# Reshaping a minibinder for a Moheibacter DUF6438 protein

The target is a DUF6438 domain-containing protein from Moheibacter, possibly just one domain of it: MKRYVTLLIYMMTFGTFISCGTNKTNDSNAENKYKIERIEYFTSACFGTCPQFKIEIEKDRKAVYTAVRFNFSQDFDSQSPEGIFTGKINEQDYNLILKKLNDMDFPVLQDRYKVDYTDAQTGNLKITYNGGQVKSITDYGMRGTPELQEVYELFLELRESQDWVNK

The starting minibinder has 89 residues: EKIQKIITFTFEFSNGEEYDVIVDYSKSKYYELFKIYAYKDGDVVAKAIWFKLKGQDPFLQVEFSDEEYMEIITLEDIENLLEEIKKRV

Predicted starting complex, target first:
Amino acid sequence: MKRYVTLLIYMMTFGTFISCGTNKTNDSNAENKYKIERIEYFTSACFGTCPQFKIEIEKDRKAVYTAVRFNFSQDFDSQSPEGIFTGKINEQDYNLILKKLNDMDFPVLQDRYKVDYTDAQTGNLKITYNGGQVKSITDYGMRGTPELQEVYELFLELRESQDWVNK
Amino acid sequence: EKIQKIITFTFEFSNGEEYDVIVDYSKSKYYELFKIYAYKDGDVVAKAIWFKLKGQDPFLQVEFSDEEYMEIITLEDIENLLEEIKKRV
Repeated sequence: MKRYVTLLIYMMTFGTFISCGTNKTNDSNAENKYKIERIEYFTSACFGTCPQFKIEIEKDRKAVYTAVRFNFSQDFDSQSPEGIFTGKINEQDYNLILKKLNDMDFPVLQDRYKVDYTDAQTGNLKITYNGGQVKSITDYGMRGTPELQEVYELFLELRESQDWVNK
Repeated sequence: EKIQKIITFTFEFSNGEEYDVIVDYSKSKYYELFKIYAYKDGDVVAKAIWFKLKGQDPFLQVEFSDEEYMEIITLEDIENLLEEIKKRV
């Protein structure tokens, strides 16, 4: 059986982060091995009606949700809401995302994952932590690891579960 | 304002062969998107997504129907195709 070969070309400008380093704290209740400072999650288009969006979360839980296409309808003719929304991620959801990222030991994950089938959506996860260290994961098919899939689903749910305000 | 349209044309890659190209073009004040299909003799040989979100560098994803097309269709060919699409939108 022939396989499609997927070439992913992602052009990003890397910024320089300057942050004050802190000594590691032993917070056993939170189990936060890594001090996460910023999380960006961005999904590509697909050749169907996949939700296209970006969510950026700061360490104070302030967030920006950019809704592109198919976030609220999979109908090609739908006038789905598009735009930039601001909000504050509720504490329970934010802490759950942090816990899952820490538990999976995200810095040791691969930078790139891919499936062997075509027409898949790509998920892009960028995490800034520990005083400006950056982990970026490009995941064609969003199947990287089971733990990553859980995080991707949490981000998908954030689109509809937070008190977003159109900017 | 939103723009949605289908663009069709033939395009020659560096291998000297002509391909039928279909572009499903979408644009708003927040993004620009090309869904690109390249055909040879009625068969899809490549698909690409070019996606520019406001405030972010462009994202490009290219899929070939067969591994041998990676040697035939170069990155420069894709860049030239993207420039041609931009002239037509």

The target site combines a largely hydrophobic N-terminal stretch (M1 to M12), loops around F47, E82 and D119, and strands bearing F42, V68, R69 and Y140. All complexes here were modelled, so structures and binding outcomes are predictions rather than measurements. The starting binder, the first lead, had no reliably placed pose.

## Design 1: Y30L/K47R/Q61K

Y30L/K47R/Q61K left predicted affinity about the same. The model did now place the binder: L30 lay against target G83 and I84, and R47 against target Y4 and F47. Binder K61 touched target T6, L8 and F47, formed a salt bridge with D119 and hydrogen-bonded to the A120 backbone. These contacts brought no clear advantage, and the start remained the current lead.

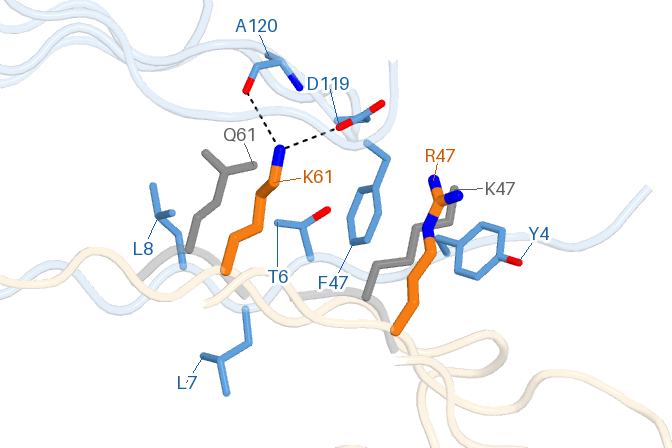
Q61K and K47R near target Y4, T6, L8, F47, D119 and A120, with old side chains gray, new ones orange and target residues blue. Dashes in these pictures mark polar contacts in a single prediction; only those that persist from model to model count as bonds in the text.

## Design 2: M70R

With M70R, the score was essentially unchanged. The arginine, in the binder's first helix, rested against target T6 but found no charged partner. It was not kept.

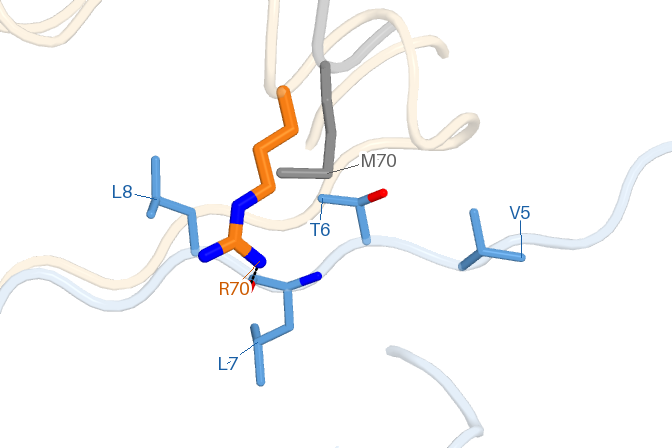
M70R beside target V5, T6, L7 and L8.

## Design 3: Y31F/Q56Y/L60V

The predicted effect of Y31F/Q56Y/L60V was negative. The replacements removed a hydroxyl in binder strand 3, put a ring in a loop and shortened a side chain in strand 5. With no dependable pose before or after, contacts could not explain the decline.

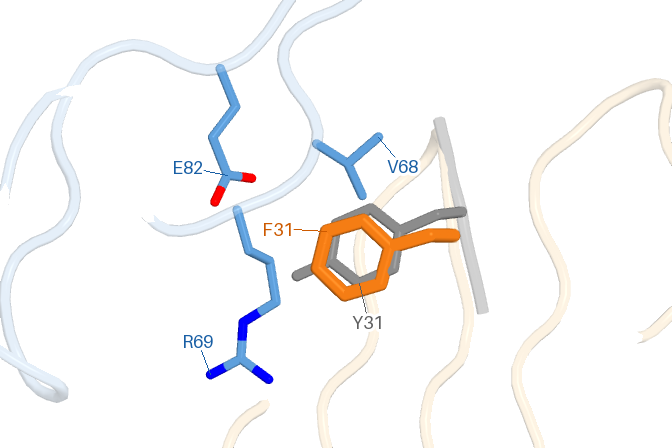
Y31F with target V68, R69 and E82.

## Design 4: E63R

E63R weakened the modelled interaction. It reversed a charge on binder strand 5, but the pose stayed uncertain and offered no structural explanation. The start was still the current lead.

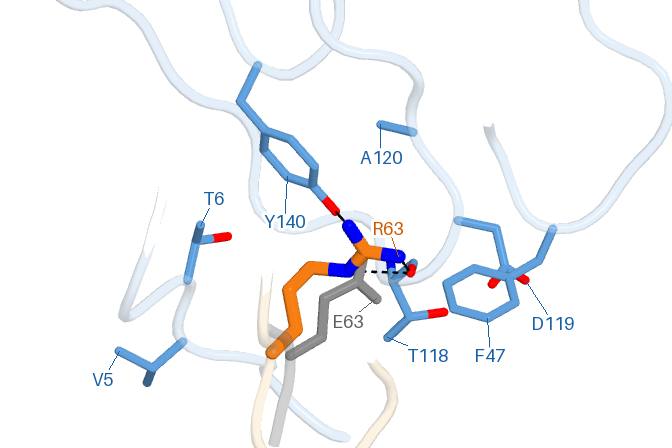
E63R among target F47, T118, D119, A120 and Y140.

## Design 5: Y30L/S65D/E67D

Predicted affinity was far higher with Y30L/S65D/E67D. The binder now had a defined pose, with loop residue L30 nestled against target E82, G83 and I84. Binder D65 only grazed target K2, R3 and Y4, and D67, in helix 1, made no lasting contact.

Leucine plausibly suits that shallow patch, and acids suit the basic N-terminus. Still, Y30L had brought no gain with different partners in design 1, so it cannot take the credit alone. All three replacements entered the current lead.

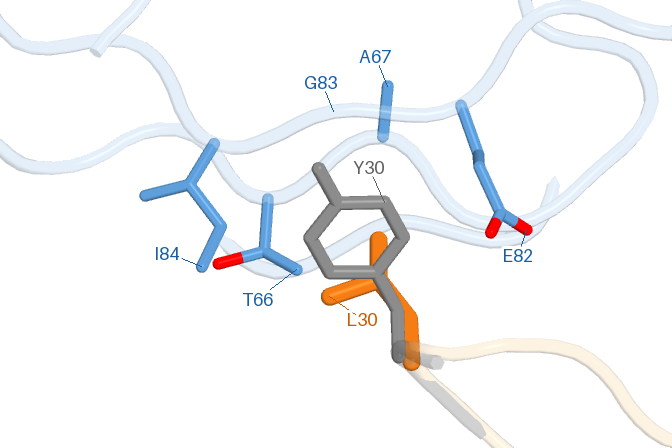
Y30L against target T66, A67, E82, G83 and I84.

## Design 6: F59N/E63M/F64Y

F59N/E63M/F64Y, all on binder strand 5, was inferior by the score. F59 had packed against target F42, S44 and T122, whereas the small, polar N59 merely brushed L8 to Y10. Binder M63 touched target Y4, F47 and D119 but lacked the glutamate's hydrogen bonds to Y140 and the D119 backbone. Position 64 remained marginal. Losing both aromatic packing and hydrogen bonds probably mattered, and the set was dropped.

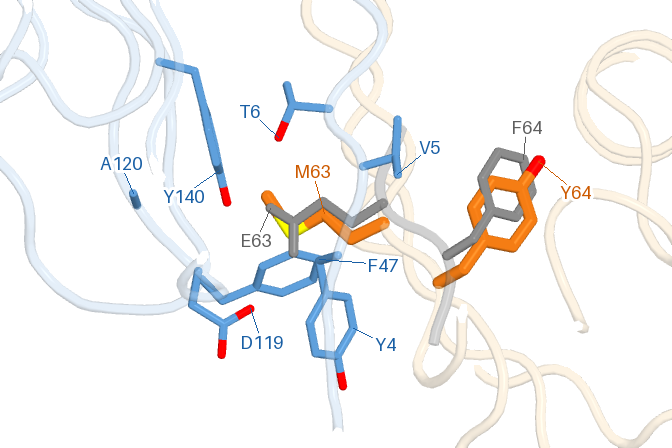
E63M and F64Y near target Y4, V5, F47, D119 and Y140.

## Design 7: L53V

L53V made the modelled interaction stronger. On binder strand 4, the leucine had leaned on target K54 and T66, while the valine met hydrophobic V68. Binder L30 also reached V68, and F51 gained target S44 and A45, although hydrogen bonds to target K54 and the S80 backbone disappeared. A compact, strand-favoring side chain may have let this face settle more snugly. V53 joined the current lead.

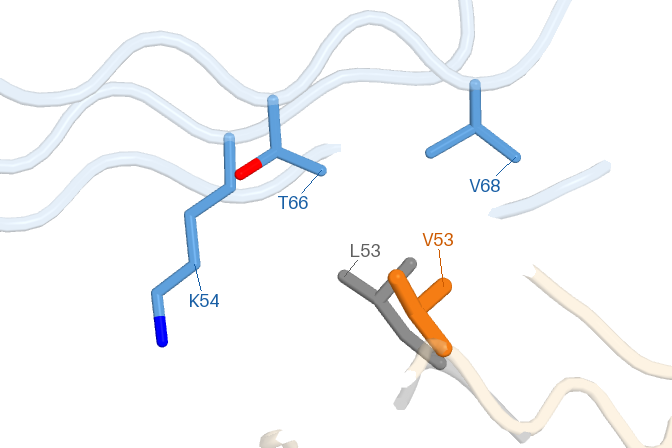
L53V with target K54, T66 and V68.

## Design 8: S26E/K47R/L75E

S26E/K47R/L75E had a strongly negative predicted effect. Binder E26, on strand 2, gained a salt bridge with target R69. However, R47 lost the lysine's bridge to target D119 while staying against target F47, and binder L33 left target A45. Position 75, in helix 2, had no steady contact either way. The lost bridge or a disturbed helix could be responsible. None of the three was adopted here.

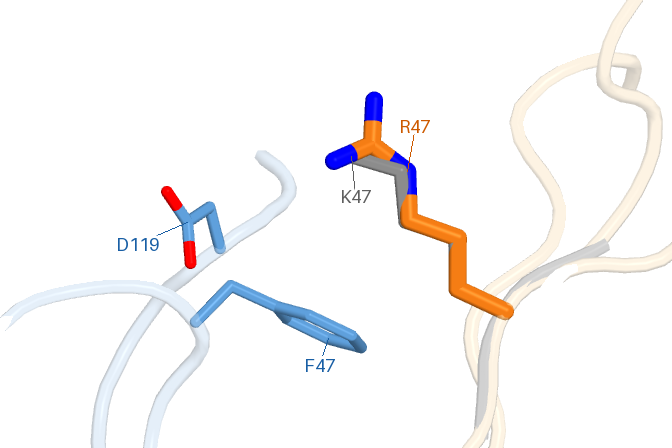
K47R next to target F47 and D119.

## Design 9: K35W/V53F/D57W

Predicted affinity fell sharply with K35W/V53F/D57W. In the current lead, binder K35 lay on target F47, V53 on V68 and D57 on M12. With bulky rings at all three positions, the model could no longer place the binder reliably. Crowding is a likely cause, though no single ring can be blamed.

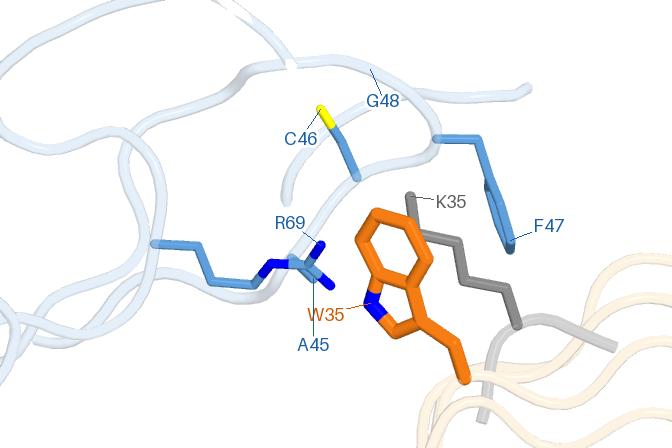
K35W near target A45, C46, F47, G48 and R69.

## Design 10: L33I/F51L/L75H

The modelled interaction was weaker with L33I/F51L/L75H. Binder F51 had spread across target F42, S44, A45, Q52 and V68, and leucine retained only F42. Binder position 33 traded target A45 for R69, and H75 reached target Y10. The shrunken footprint at 51 is a plausible culprit, and the current lead stood.

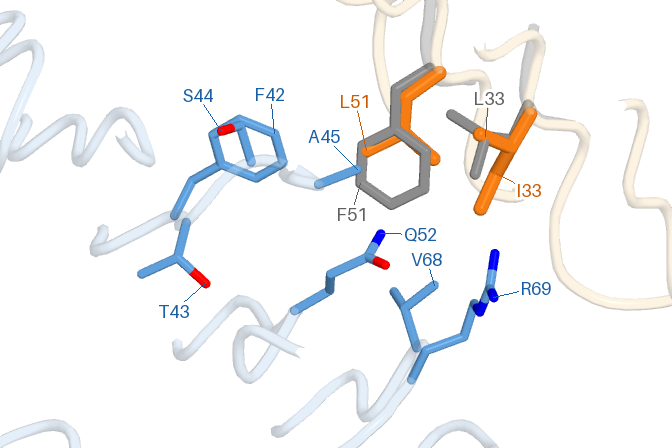
F51L and L33I with target F42, S44, A45, Q52, V68 and R69.

## Design 11: L82R

L82R proved inferior by the score. Neither side chain, in binder helix 2, made steady contact with the target, and binder D65 even gained a salt bridge to target R3. The contacts do not explain the loss; perhaps the leucine supports the binder's own fold.

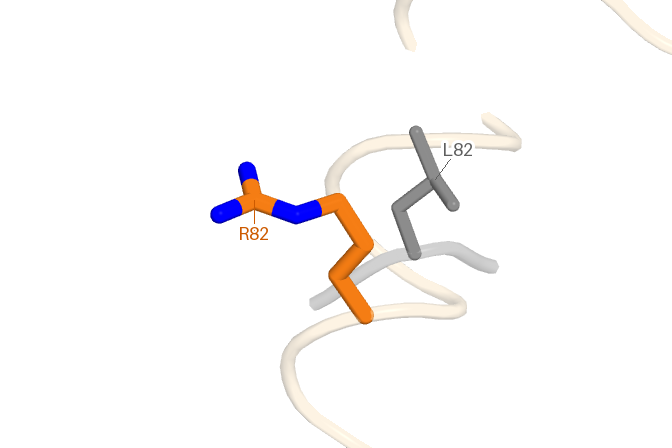
L82R, with the old binder laid onto the new pose and no target residue near enough to draw.

## Design 12: Y37H/F51V/D65N

Y37H/F51V/D65N lowered predicted affinity. Binder H37 still lay against target F47, and N65 skimmed the N-terminus much as the aspartate had, minus its charge. Binder V51 gave up the ring's broad patch and scarcely reached target Q52. As in design 10, a smaller residue at 51 accompanied a decline, though again with other replacements. The set was discarded.

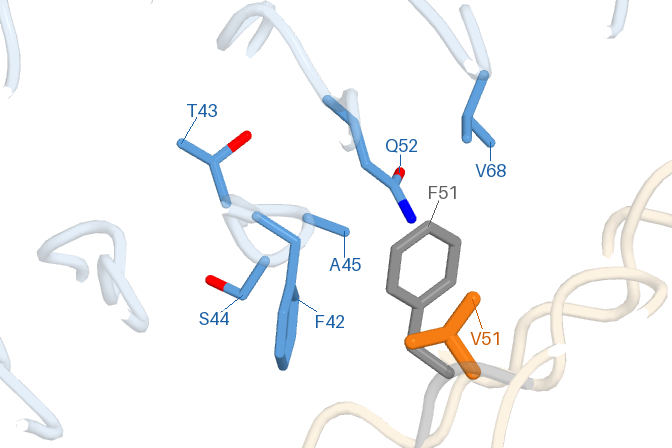
V51 replacing F51 near target F42, S44, A45, Q52 and V68.

## Design 13: F11I/S26E/P58E

For F11I/S26E/P58E, the predicted effect was positive. Binder E26 formed a salt bridge with target R69, where serine had no steady contact. Loop residue E58 packed against target M11, which proline had only grazed, while position 11 stayed off the interface. Binder Q61 and D67 gained target T6 and R3, though L30 and F51 slipped off V68.

The charge pair and closer loop packing may both have helped, which suggests that design 8 suffered from its other replacements. This became the current lead.

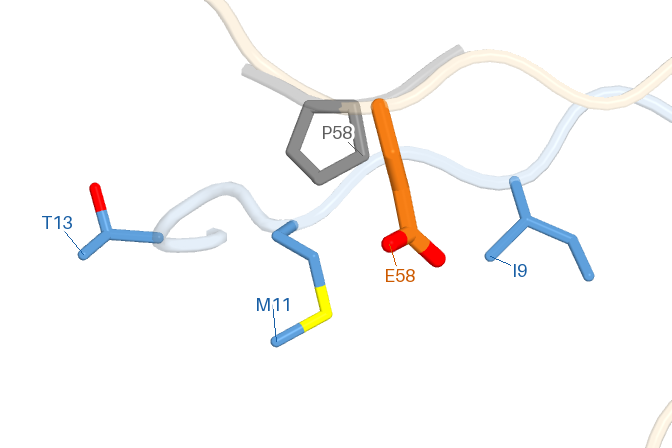
P58E beside target I9, M11 and T13.

## Design 14: L60V

L60V made the modelled interaction much weaker. On binder strand 5, L60 had formed a backbone hydrogen bond with target L8 and packed against I9. Valine held neither contact, and binder E58 lost target M11. Leucine's longer reach apparently helps hold the two backbones together, so it stayed. The same shortening that helped at position 53 was costly here.

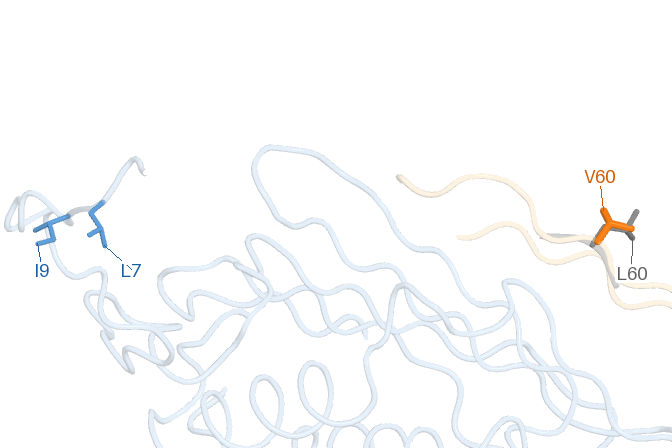
L60V alongside target L7 and I9.

## Design 15: L33F/Y37H/F64A

Predicted affinity was lower with L33F/Y37H/F64A. On binder strand 3, F33 kept target R69 and added A45, and H37 remained on target F47. Alanine at 64 lost the ring's contact with target V5, and binder Q61 came away from target T6. A looser hold on the N-terminal stretch may have outweighed the added packing. The current lead was unchanged.

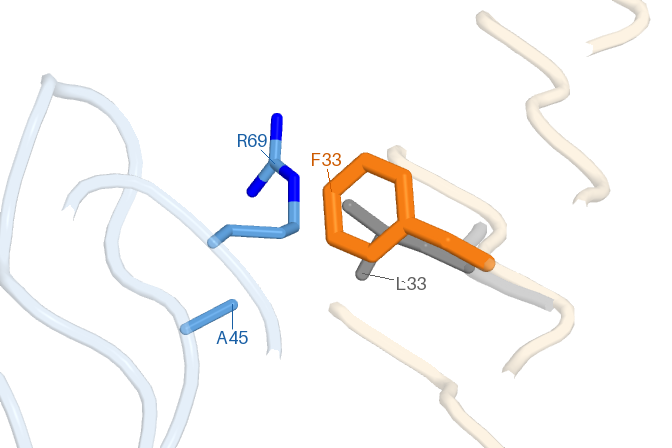
L33F with target A45 and R69.

## Design 16: E26N/I49F/E63L

By the score, E26N/I49F/E63L was far inferior. Neutral N26 lost the salt bridge to target R69. Binder F49 kept target A45 and F47 but missed C46, which isoleucine had reached. Binder L63 lay against target Y4 and Y140 without the glutamate's hydrogen bonds. The lost polar contacts probably contributed, and nothing was carried forward.

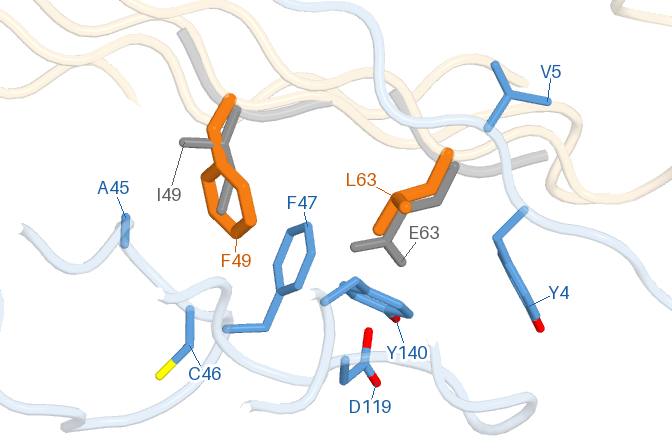
E63L and I49F among target Y4, A45, C46, F47, D119 and Y140.

## The best design

Design 13 was best overall, with a confidently modelled interface and far higher predicted affinity than the start. It carries F11I/S26E/Y30L/L53V/P58E/S65D/E67D: EKIQKIITFTIEFSNGEEYDVIVDYEKSKLYELFKIYAYKDGDVVAKAIWFKVKGQDEFLQVEFDDDEYMEIITLEDIENLLEEIKKRV

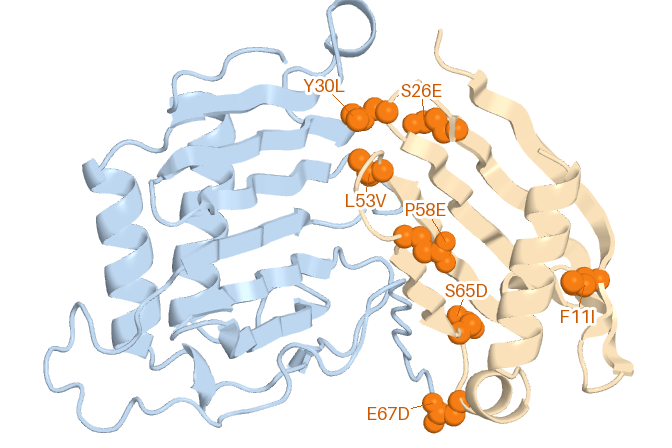
The whole final complex, with the target pale blue, the binder pale orange and side chains that differ from the start as orange spheres.

## What this target wants

The predictions favor a binder strand running along the target's N-terminal stretch, with L60 and Q61 hydrogen-bonding to the backbones of target L8 and L7. Leucine at 60 has the clearest support. Around it, the models favor rings at binder 59 and 64, against target F42 and V5. They also favor glutamate at 63, which hydrogen-bonds to target Y140 and the D119 backbone despite the nearby like charge.

On the neighboring face, the preferred binder residues are a compact valine at 53 for target V68, leucine at 30 for G83 and I84, and phenylalanine at 51 near S44. Binder K35, Y37, K47 and I49 surround target F47. Complementary charges complete the modelled interface: binder E26 with target R69, K47 with D119, D65 with K2 and D67 with R3.

The predictions argue against shrinking binder 51, 59, 60 or 64, adding bulky rings together at 35, 53 and 57, replacing E63, or putting arginine at 82. Apart from the single replacements at 53, 60, 63 and 82, these preferences rest on grouped changes and modelled contacts, so they are more tentative.